# A nanobody against ribosomal protein bL21

The starting design is a 117-residue nanobody that lies against the strands of its target, the large ribosomal subunit protein bL21 from Gammaproteobacteria. Every structure here is computed, and every effect on binding is a judgment drawn from a predicted interface, with nothing measured.

Target sequence: MQAIISSGGKQFKVGKGSKINVEKLNLNVGDKIIFDKVLAIIAENSNVIGKPHIEGASVDGKIIEQYRGEKVTIIKFKRRKHYKKKQGHRQNYTRVEILKIKDK

Starting binder sequence: EVQLVESGGGLVQTGGSLRLSCTASGSTFILDLMGWYRQVPGTQYELVAGISIRGSTTYEDSVKGRFTISRDNAKNTLYLQMNSLKPEDTGMYYCAGINLLELTVSWGQGTQVTVSS

The predicted pose of the binder on its target:
């Protein structure tokens, strides 16, 4: 059983044991979370499609990591000066392990 | 982007037949999973029949043997042949689909099916 969920304006296809990186949540590692914006549930014998969300459906997860995202290094060169400048960008993410999909 | 348009609904007597069609437009993407849903106003949507891009089908028990879902992937069109219609089949019928590459869900606006006794 898989689900399509929405979090932070992004969609994720998940199953039990999936690990996803969502926009940072103010929660601690080990905390549980419920995703209630379920767009679809995909199973071998049926598919349920929400309009836009499936009422009563949810996805349980557990916070497994809070971290700063990938650094993006921006190197600036100035033609008239022997000048290098490095700038780092970080995006903060919360890593979540999917525990179960509740279709009701 | 993807727009689903249903047609083929109407009023029919018990025991009659209707064929619903649903055409996807506004995108060149084929929907991976498609289905027909029905609703009596004030109730939740009920899956009637579903079909995968490879032709694997599922049916709600009350329609099994009477309804046949099919799809034409070249035309991005979904069909529902409804035979031996009963008054309890009355409702608004919706086409819905999923694009698994974009993780997007699309719904049509519905077509009314009314089965009189």
């Amino acid at each position: 059983m898989q689900a399509i969920i929405s979090s932070g304006g992004k969609q994720f296809k998940v199953g039990k044991g999936s690990k996803i990186n969502v926009e940072k949540l103010n929660l601690n590692v080990g905390d549980k979370i419920i995703f209630d914006k379920v767009l679809a549930i995909i199973a071998e014998n049926s598919n349920v499609i929400g309009k836009p969300h499936i009422e009563g459906a949810s996805v349980d997860g557990k916070i497994i990591e809070q971290y700063r995202g990938e650094k993006v290094t921006i190197i600036k060169f100035k033609r008239r000066k022997h000048y290098k400048k490095k700038q780092g960008h970080r995006q903060n993410y919360t890593r979540v392990e999917i525990l179960k999909i509740k279709d009701k | 982007e993807v727009q689903l348009v249903e047609s083929g609904g109407g009023l029919v007597q018990t025991g009659g037949s209707l064929r619903l069609s649903c055409t996807a437009s506004g995108s060149t993407f084929i929907l991976d999973l498609m289905g027909w849903y029905r609703q009596v106003p004030g109730t939740q949507y009920e899956l009637v029949a579903g079909i995968s891009i490879r032709g694997s089908t599922t049916y709600e028990d009350s329609v099994k043997g009477r309804f046949t879902i099919s799809r034409d992937n070249a035309k991005n069109t979904l069909y529902l042949q409804m035979n031996s219609l009963k008054p309890e089949d009355t409702g608004m019928y919706y086409c819905a689909g999923i694009n698994l590459l974009e993780l997007t869900v699309s719904w049509g606006q519905g077509t009314q099916v009314t089965v009189s006794s």

Residues are numbered sequentially along each chain, without an antibody numbering scheme.

Much of the interface surrounds target Ile49, which meets binder Ala96, Ile98 and Val105 from CDR3 and Tyr37 and Trp107 from the framework. The last two also hydrogen-bond to the target backbone. Binder Leu103 covers a neighbouring patch of strands, while CDR1 and CDR2 make contact through Leu33 and Thr58.

Each variant is built on and compared with the reference, the best design so far.

## CDR3 and CDR1 against the target strands

The first mutation is L103F. Binder Leu103, in CDR3, rests on target Ile4, Gln11, Phe12 and Lys13. With L103F, the predicted association with the target seems to deteriorate. The variant has no reliable pose, so its contacts are unknown, but a rigid aromatic ring may fit this patch less well than leucine. The starting design remains the reference.

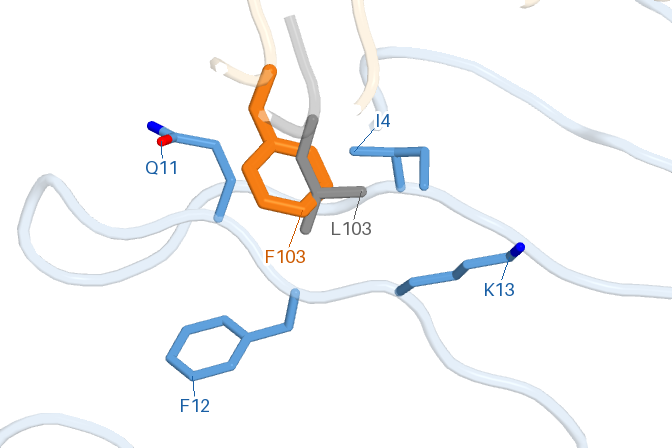
L103F is shown with the old side chain in gray, the new one in orange, and target Ile4, Gln11, Phe12 and Lys13 in blue. In every panel, a dashed line is a polar contact in that particular model; a bond that most other predictions lack is treated as absent in the text.

The next variant combines G97Y, I98F and L103Y in CDR3. Binder Gly97 only grazes target Ile49, Ile98 presses against it, and Leu103 covers the patch around target Phe12. The combination is likely a setback for predicted binding and is dropped. No dependable pose emerges. Three new rings may crowd the interface, though no single mutation can be blamed.

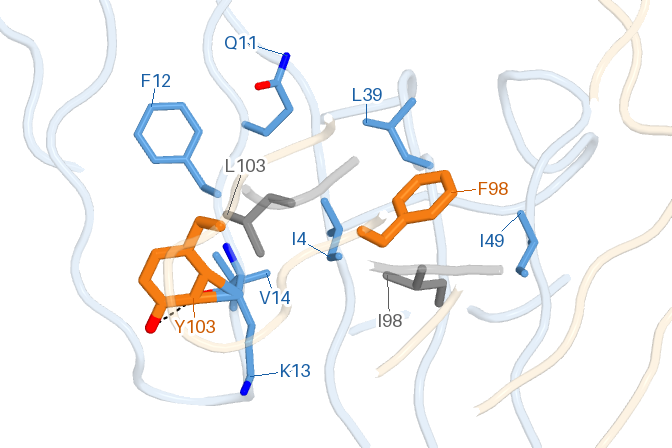
L103Y and I98F are shown with target Ile4, Gln11, Phe12, Lys13, Val14, Leu39 and Ile49.

L33F, T58A and I98E change one residue in each CDR. Binder Leu33 touches target Ile42 and Asn47, binder Thr58 lies against target Asn45 and hydrogen-bonds to its backbone, and binder Ile98 meets target Ile49. Once these mutations are made, the binder is expected to grip more loosely than the reference, which stays. The new pose is uncertain. A charged glutamate beside a hydrophobic residue is a plausible cost, but so are the added ring and the loss of the threonine hydroxyl.

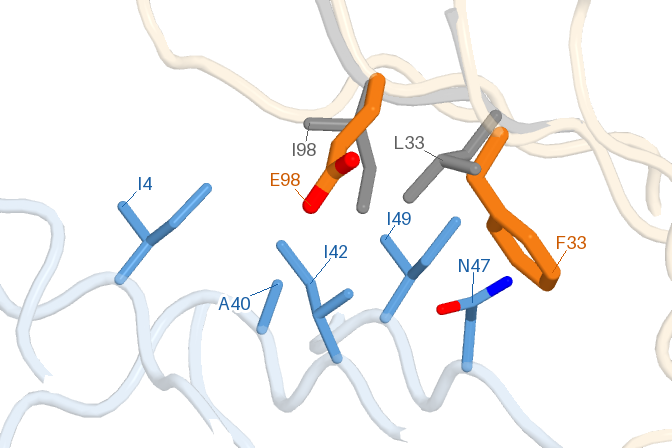
I98E and L33F, laid onto the reference pose, are shown with target Ile4, Ala40, Ile42, Asn47 and Ile49.

## Around target Ile42 and Asn47

L33V shortens the CDR1 side chain that touches target Ile42 and Asn47. Modelled in complex with the target, this variant is seemingly no different as a binder, and it is not kept. Binder Val33 reaches target Asn47 but no longer Ile42. Elsewhere, binder Tyr45 gains a hydrogen bond to target Lys51 and binder Ile98 meets target Ala40, which may offset the loss.

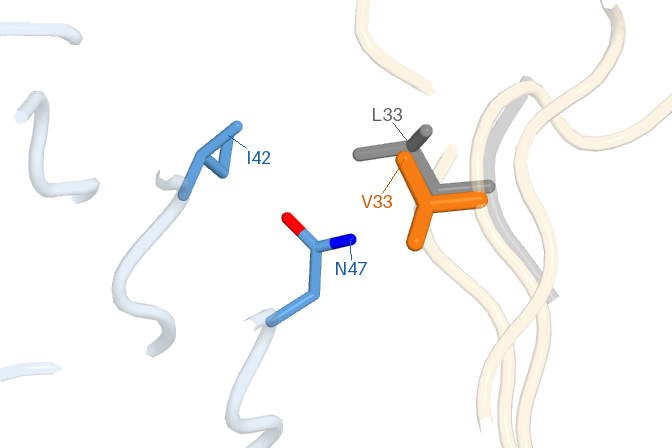
L33V is shown beside target Ile42 and Asn47.

I98V removes one carbon from a CDR3 residue lying on target Ile49. Introducing it leaves the predicted affinity about the same, and the reference stands. Valine still meets target Ile49, suggesting that the extra carbon of isoleucine contributes little here.

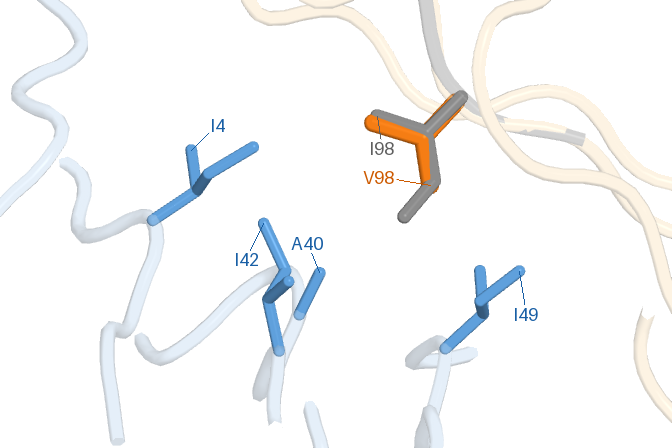
I98V is shown with target Ile4, Ala40, Ile42 and Ile49.

L33I keeps the size of the residue against target Ile42 and Asn47 but moves its branch closer to the backbone. With L33I, the computed association seems to improve, and this variant becomes the reference. Binder Ile33 has the same partners as leucine, and binder Tyr45 gains a hydrogen bond to target Lys51. That bond also appears with L33V, so it is unlikely to be the whole explanation. Isoleucine may benefit from allowing it while still reaching target Ile42.

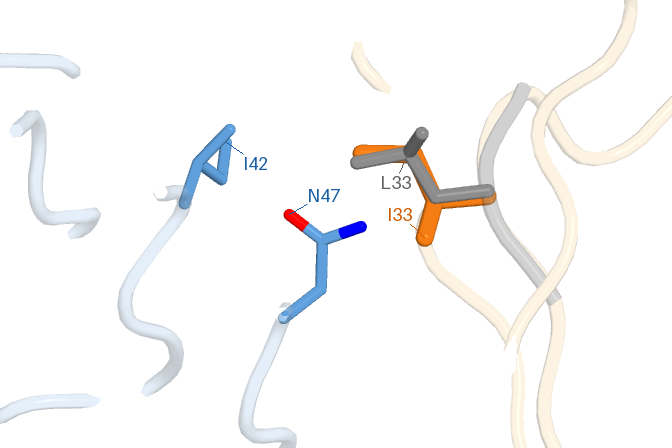
L33I is shown beside target Ile42 and Asn47.

## The hydrophobic face of CDR3

V105W places the largest side chain where binder Val105 sits against target Leu39 and Ile49. It is likely a large setback for predicted binding and is discarded. The binder cannot be placed with confidence, perhaps because an indole ring does not fit the space that valine occupies.

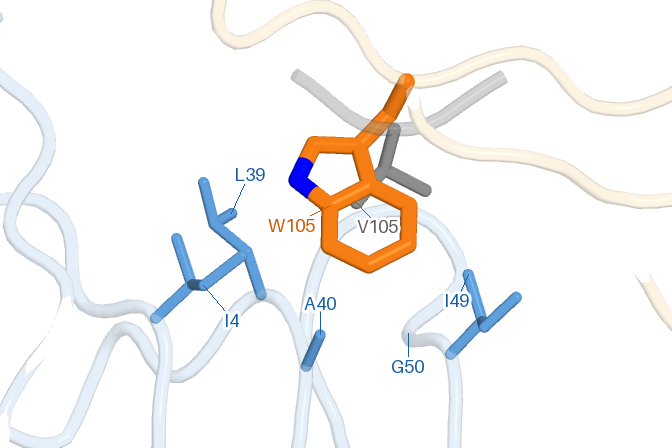
V105W, laid onto the reference pose, is shown with target Ile4, Leu39, Ala40, Ile49 and Gly50.

L103M puts a flexible, unbranched chain in place of the leucine on target Ile4, Gln11, Phe12 and Lys13. Once it is made, the binder is predicted to grip far more loosely than the reference, so leucine stays. There is no trustworthy pose to inspect. Since methionine is also hydrophobic and similar in size, the result suggests that shape matters at this patch.

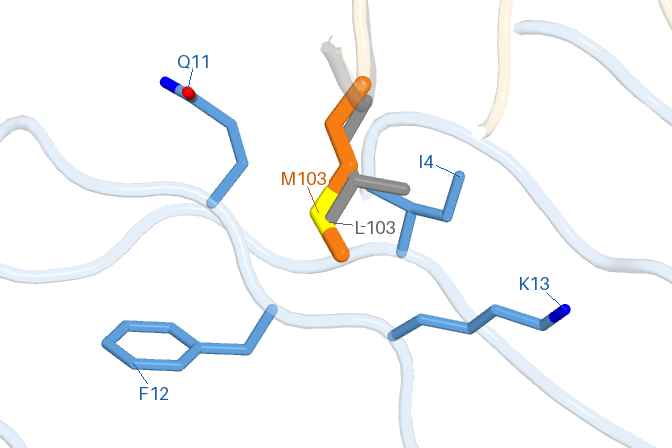
L103M is shown with target Ile4, Gln11, Phe12 and Lys13.

I98L shifts the branch of binder Ile98, which in the current reference touches target Ala40 and Ile49. The modelled variant is seemingly a stronger binder and becomes the reference, carrying L33I with it. Binder Leu98 keeps target Ile49, gives up Ala40, and reaches Ile4 and Ile42. Branching farther from the backbone probably lets it bridge these isoleucines and shield more nonpolar surface from water.

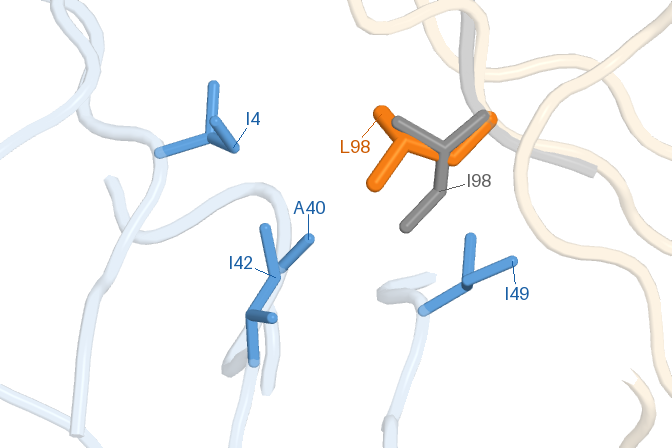
I98L is shown with target Ile4, Ala40, Ile42 and Ile49.

V105W is now made alongside binder Leu98, again replacing the valine on target Leu39 and Ile49. Introducing it sharply lowers the predicted affinity, and the reference is unchanged. The pose is again unresolved. A similar result in two backgrounds supports the idea that this site has little room.

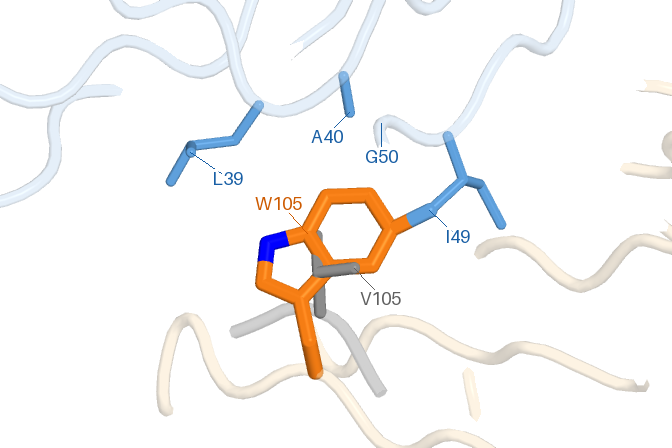
V105W is shown with target Leu39, Ala40, Ile49 and Gly50.

## The interface and its rim across the CDRs

T28D, T58I and L103I come together. Binder Thr28, in CDR1, has no lasting contact, Thr58 leans on target Asn45, and binder Leu103 holds its usual patch. With these mutations, the predicted association seems to deteriorate greatly, and the variant is set aside. No reliable pose is found. The earlier variants make L103I a suspect, but its effect cannot be separated from the other two.

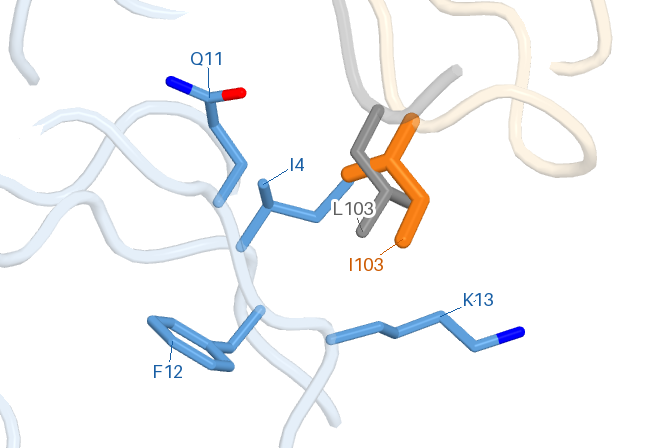
L103I is shown with target Ile4, Gln11, Phe12 and Lys13.

Another variant combines I33L, L98V and N99S. Binder Ile33 touches target Ile42 and Asn47, binder Leu98 spans target Ile4, Ile42 and Ile49, and binder Asn99, in CDR3, has no stable partner. The set is likely a major setback for computed binding and is not kept. Binder Leu33 retains the same partners, but Val98 reaches only target Ile49, and binder Ser99 has no steady contact either. Binder Leu103 also loses target Lys13. Giving up two earlier gains probably explains much of the drop, while the share due to N99S is unknown.

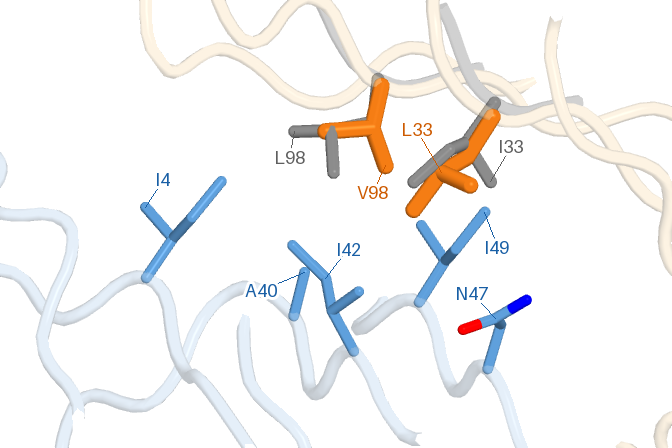
L98V and I33L are shown with target Ile4, Ala40, Ile42, Asn47 and Ile49.

T28D and F29I in CDR1, together with S52T in CDR2, replace residues that have no consistent contact with the target. Once they are made, the binder is expected to grip more tightly, and all three pass into the new reference. Binder Asp28 and Ile29 still lack steady partners, and Thr52 only brushes target Asn47. The contacts do not explain the gain, and no one mutation can be credited.

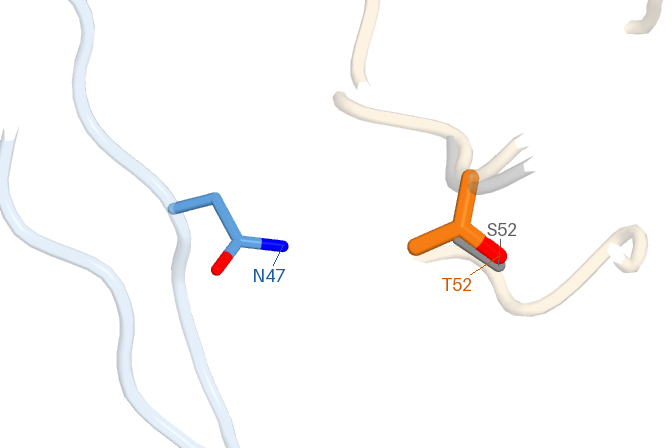
S52T is shown beside target Asn47.

## Around target Ile4 and Lys13

L103T puts a small polar residue where leucine covers target Ile4, Gln11, Phe12 and Lys13. Modelled with the target, this variant is seemingly a much weaker binder and is dropped. It has no settled pose. Threonine is probably too short to cover the patch, and burying its hydroxyl without a partner would be costly.

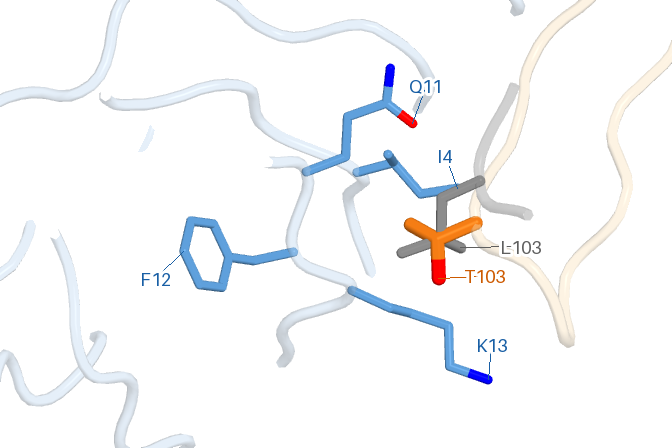
L103T is shown with target Ile4, Gln11, Phe12 and Lys13.

L100G removes a CDR3 side chain that only skims target Ile4, Lys13 and Ile42. Introducing it greatly lowers the predicted affinity, so leucine is retained. The variant cannot be placed reliably, and the light contacts of leucine hardly account for so large an effect. Glycine allows much more backbone freedom, so it may loosen the loop that presents binder Leu98 and Leu103.

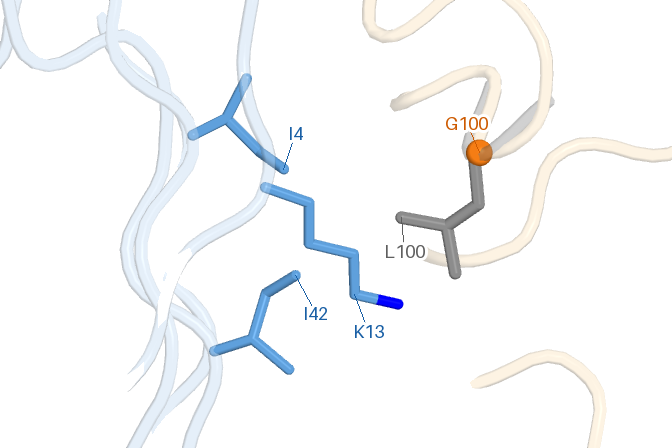
L100G is shown with target Ile4, Lys13 and Ile42.

## The CDR2 and CDR1 side

I53L alters a CDR2 residue with no regular target partner. With I53L, the predicted association seems to hold, and the reference keeps isoleucine. Leucine makes no steady contact either, which fits a conservative swap outside the interface.

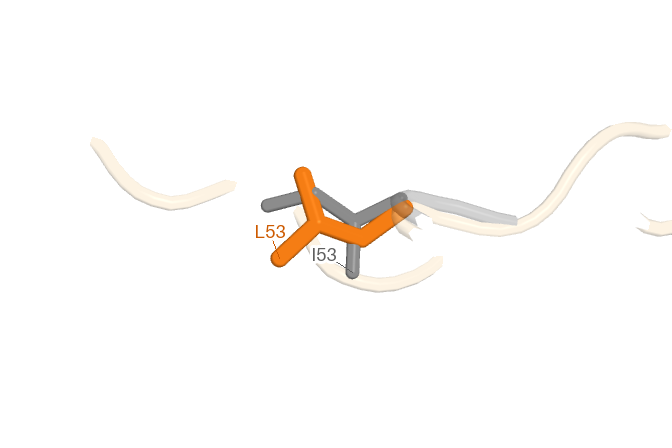
I53L is shown with no target residue close enough to be drawn.

I33W enlarges the CDR1 residue that sits against target Ile42 and Asn47. It is likely a large setback for predicted binding and is not adopted. Binder Trp33 keeps target Asn47 but trades Ile42 for Ile49, and binder Tyr37 gains a hydrogen bond to the backbone of target Asn47. Meanwhile, binder Ala96 loses target Ile49, binder Leu98 loses target Ile4, and binder Gln44 loses its hydrogen bond to target Glu55. The ring appears to make its own contacts by disturbing the fit of other residues.

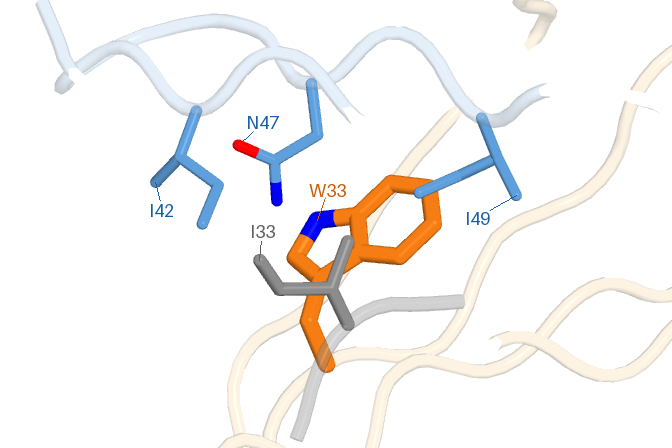
I33W is shown with target Ile42, Asn47 and Ile49.

## What the target wants from a binder

The best design carries T28D, F29I, L33I, S52T and I98L. It is predicted to bind far better than the starting design, and its interface is modelled with confidence.

Final binder sequence: EVQLVESGGGLVQTGGSLRLSCTASGSDIILDIMGWYRQVPGTQYELVAGITIRGSTTYEDSVKGRFTISRDNAKNTLYLQMNSLKPEDTGMYYCAGLNLLELTVSWGQGTQVTVSS

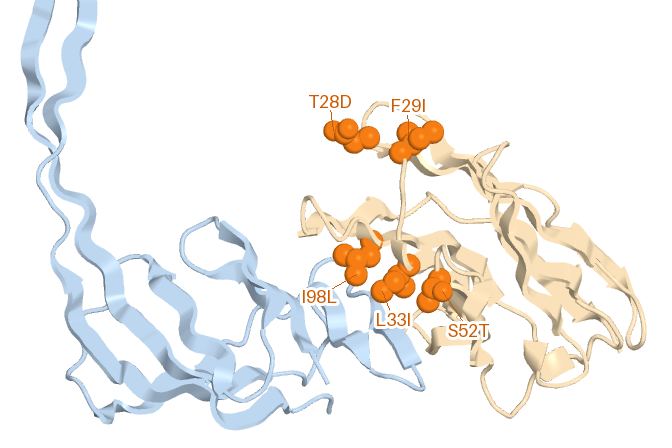
The whole final complex is shown with the target in pale blue, the binder in pale orange and the side chains that differ from the start as orange spheres.

The predictions favor closely fitted aliphatic side chains over the target strands. In the binder, that means isoleucine at 33 against target Ile42 and Asn47, leucine at 98 across target Ile4, Ile42 and Ile49, and leucine at 103 on target Ile4, Gln11, Phe12 and Lys13. Binder Ala96 and Val105 supply compact side chains beside target Ile49.

The binder framework completes the modelled interface, although no variant tests it. Its Tyr37 and Trp107 lie against target Ile49 and hydrogen-bond to the target backbone at Ile49 and Gly50, respectively. Binder Gln44 bonds to target Glu55, and binder Tyr45 to target Lys51.

The predictions disfavor tryptophan at binder positions 33 and 105, glycine at 100, and every tested variant that replaces Leu103. Where single mutations help, at 33 and 98, they keep the size and hydrophobicity of the side chain and change only where it branches.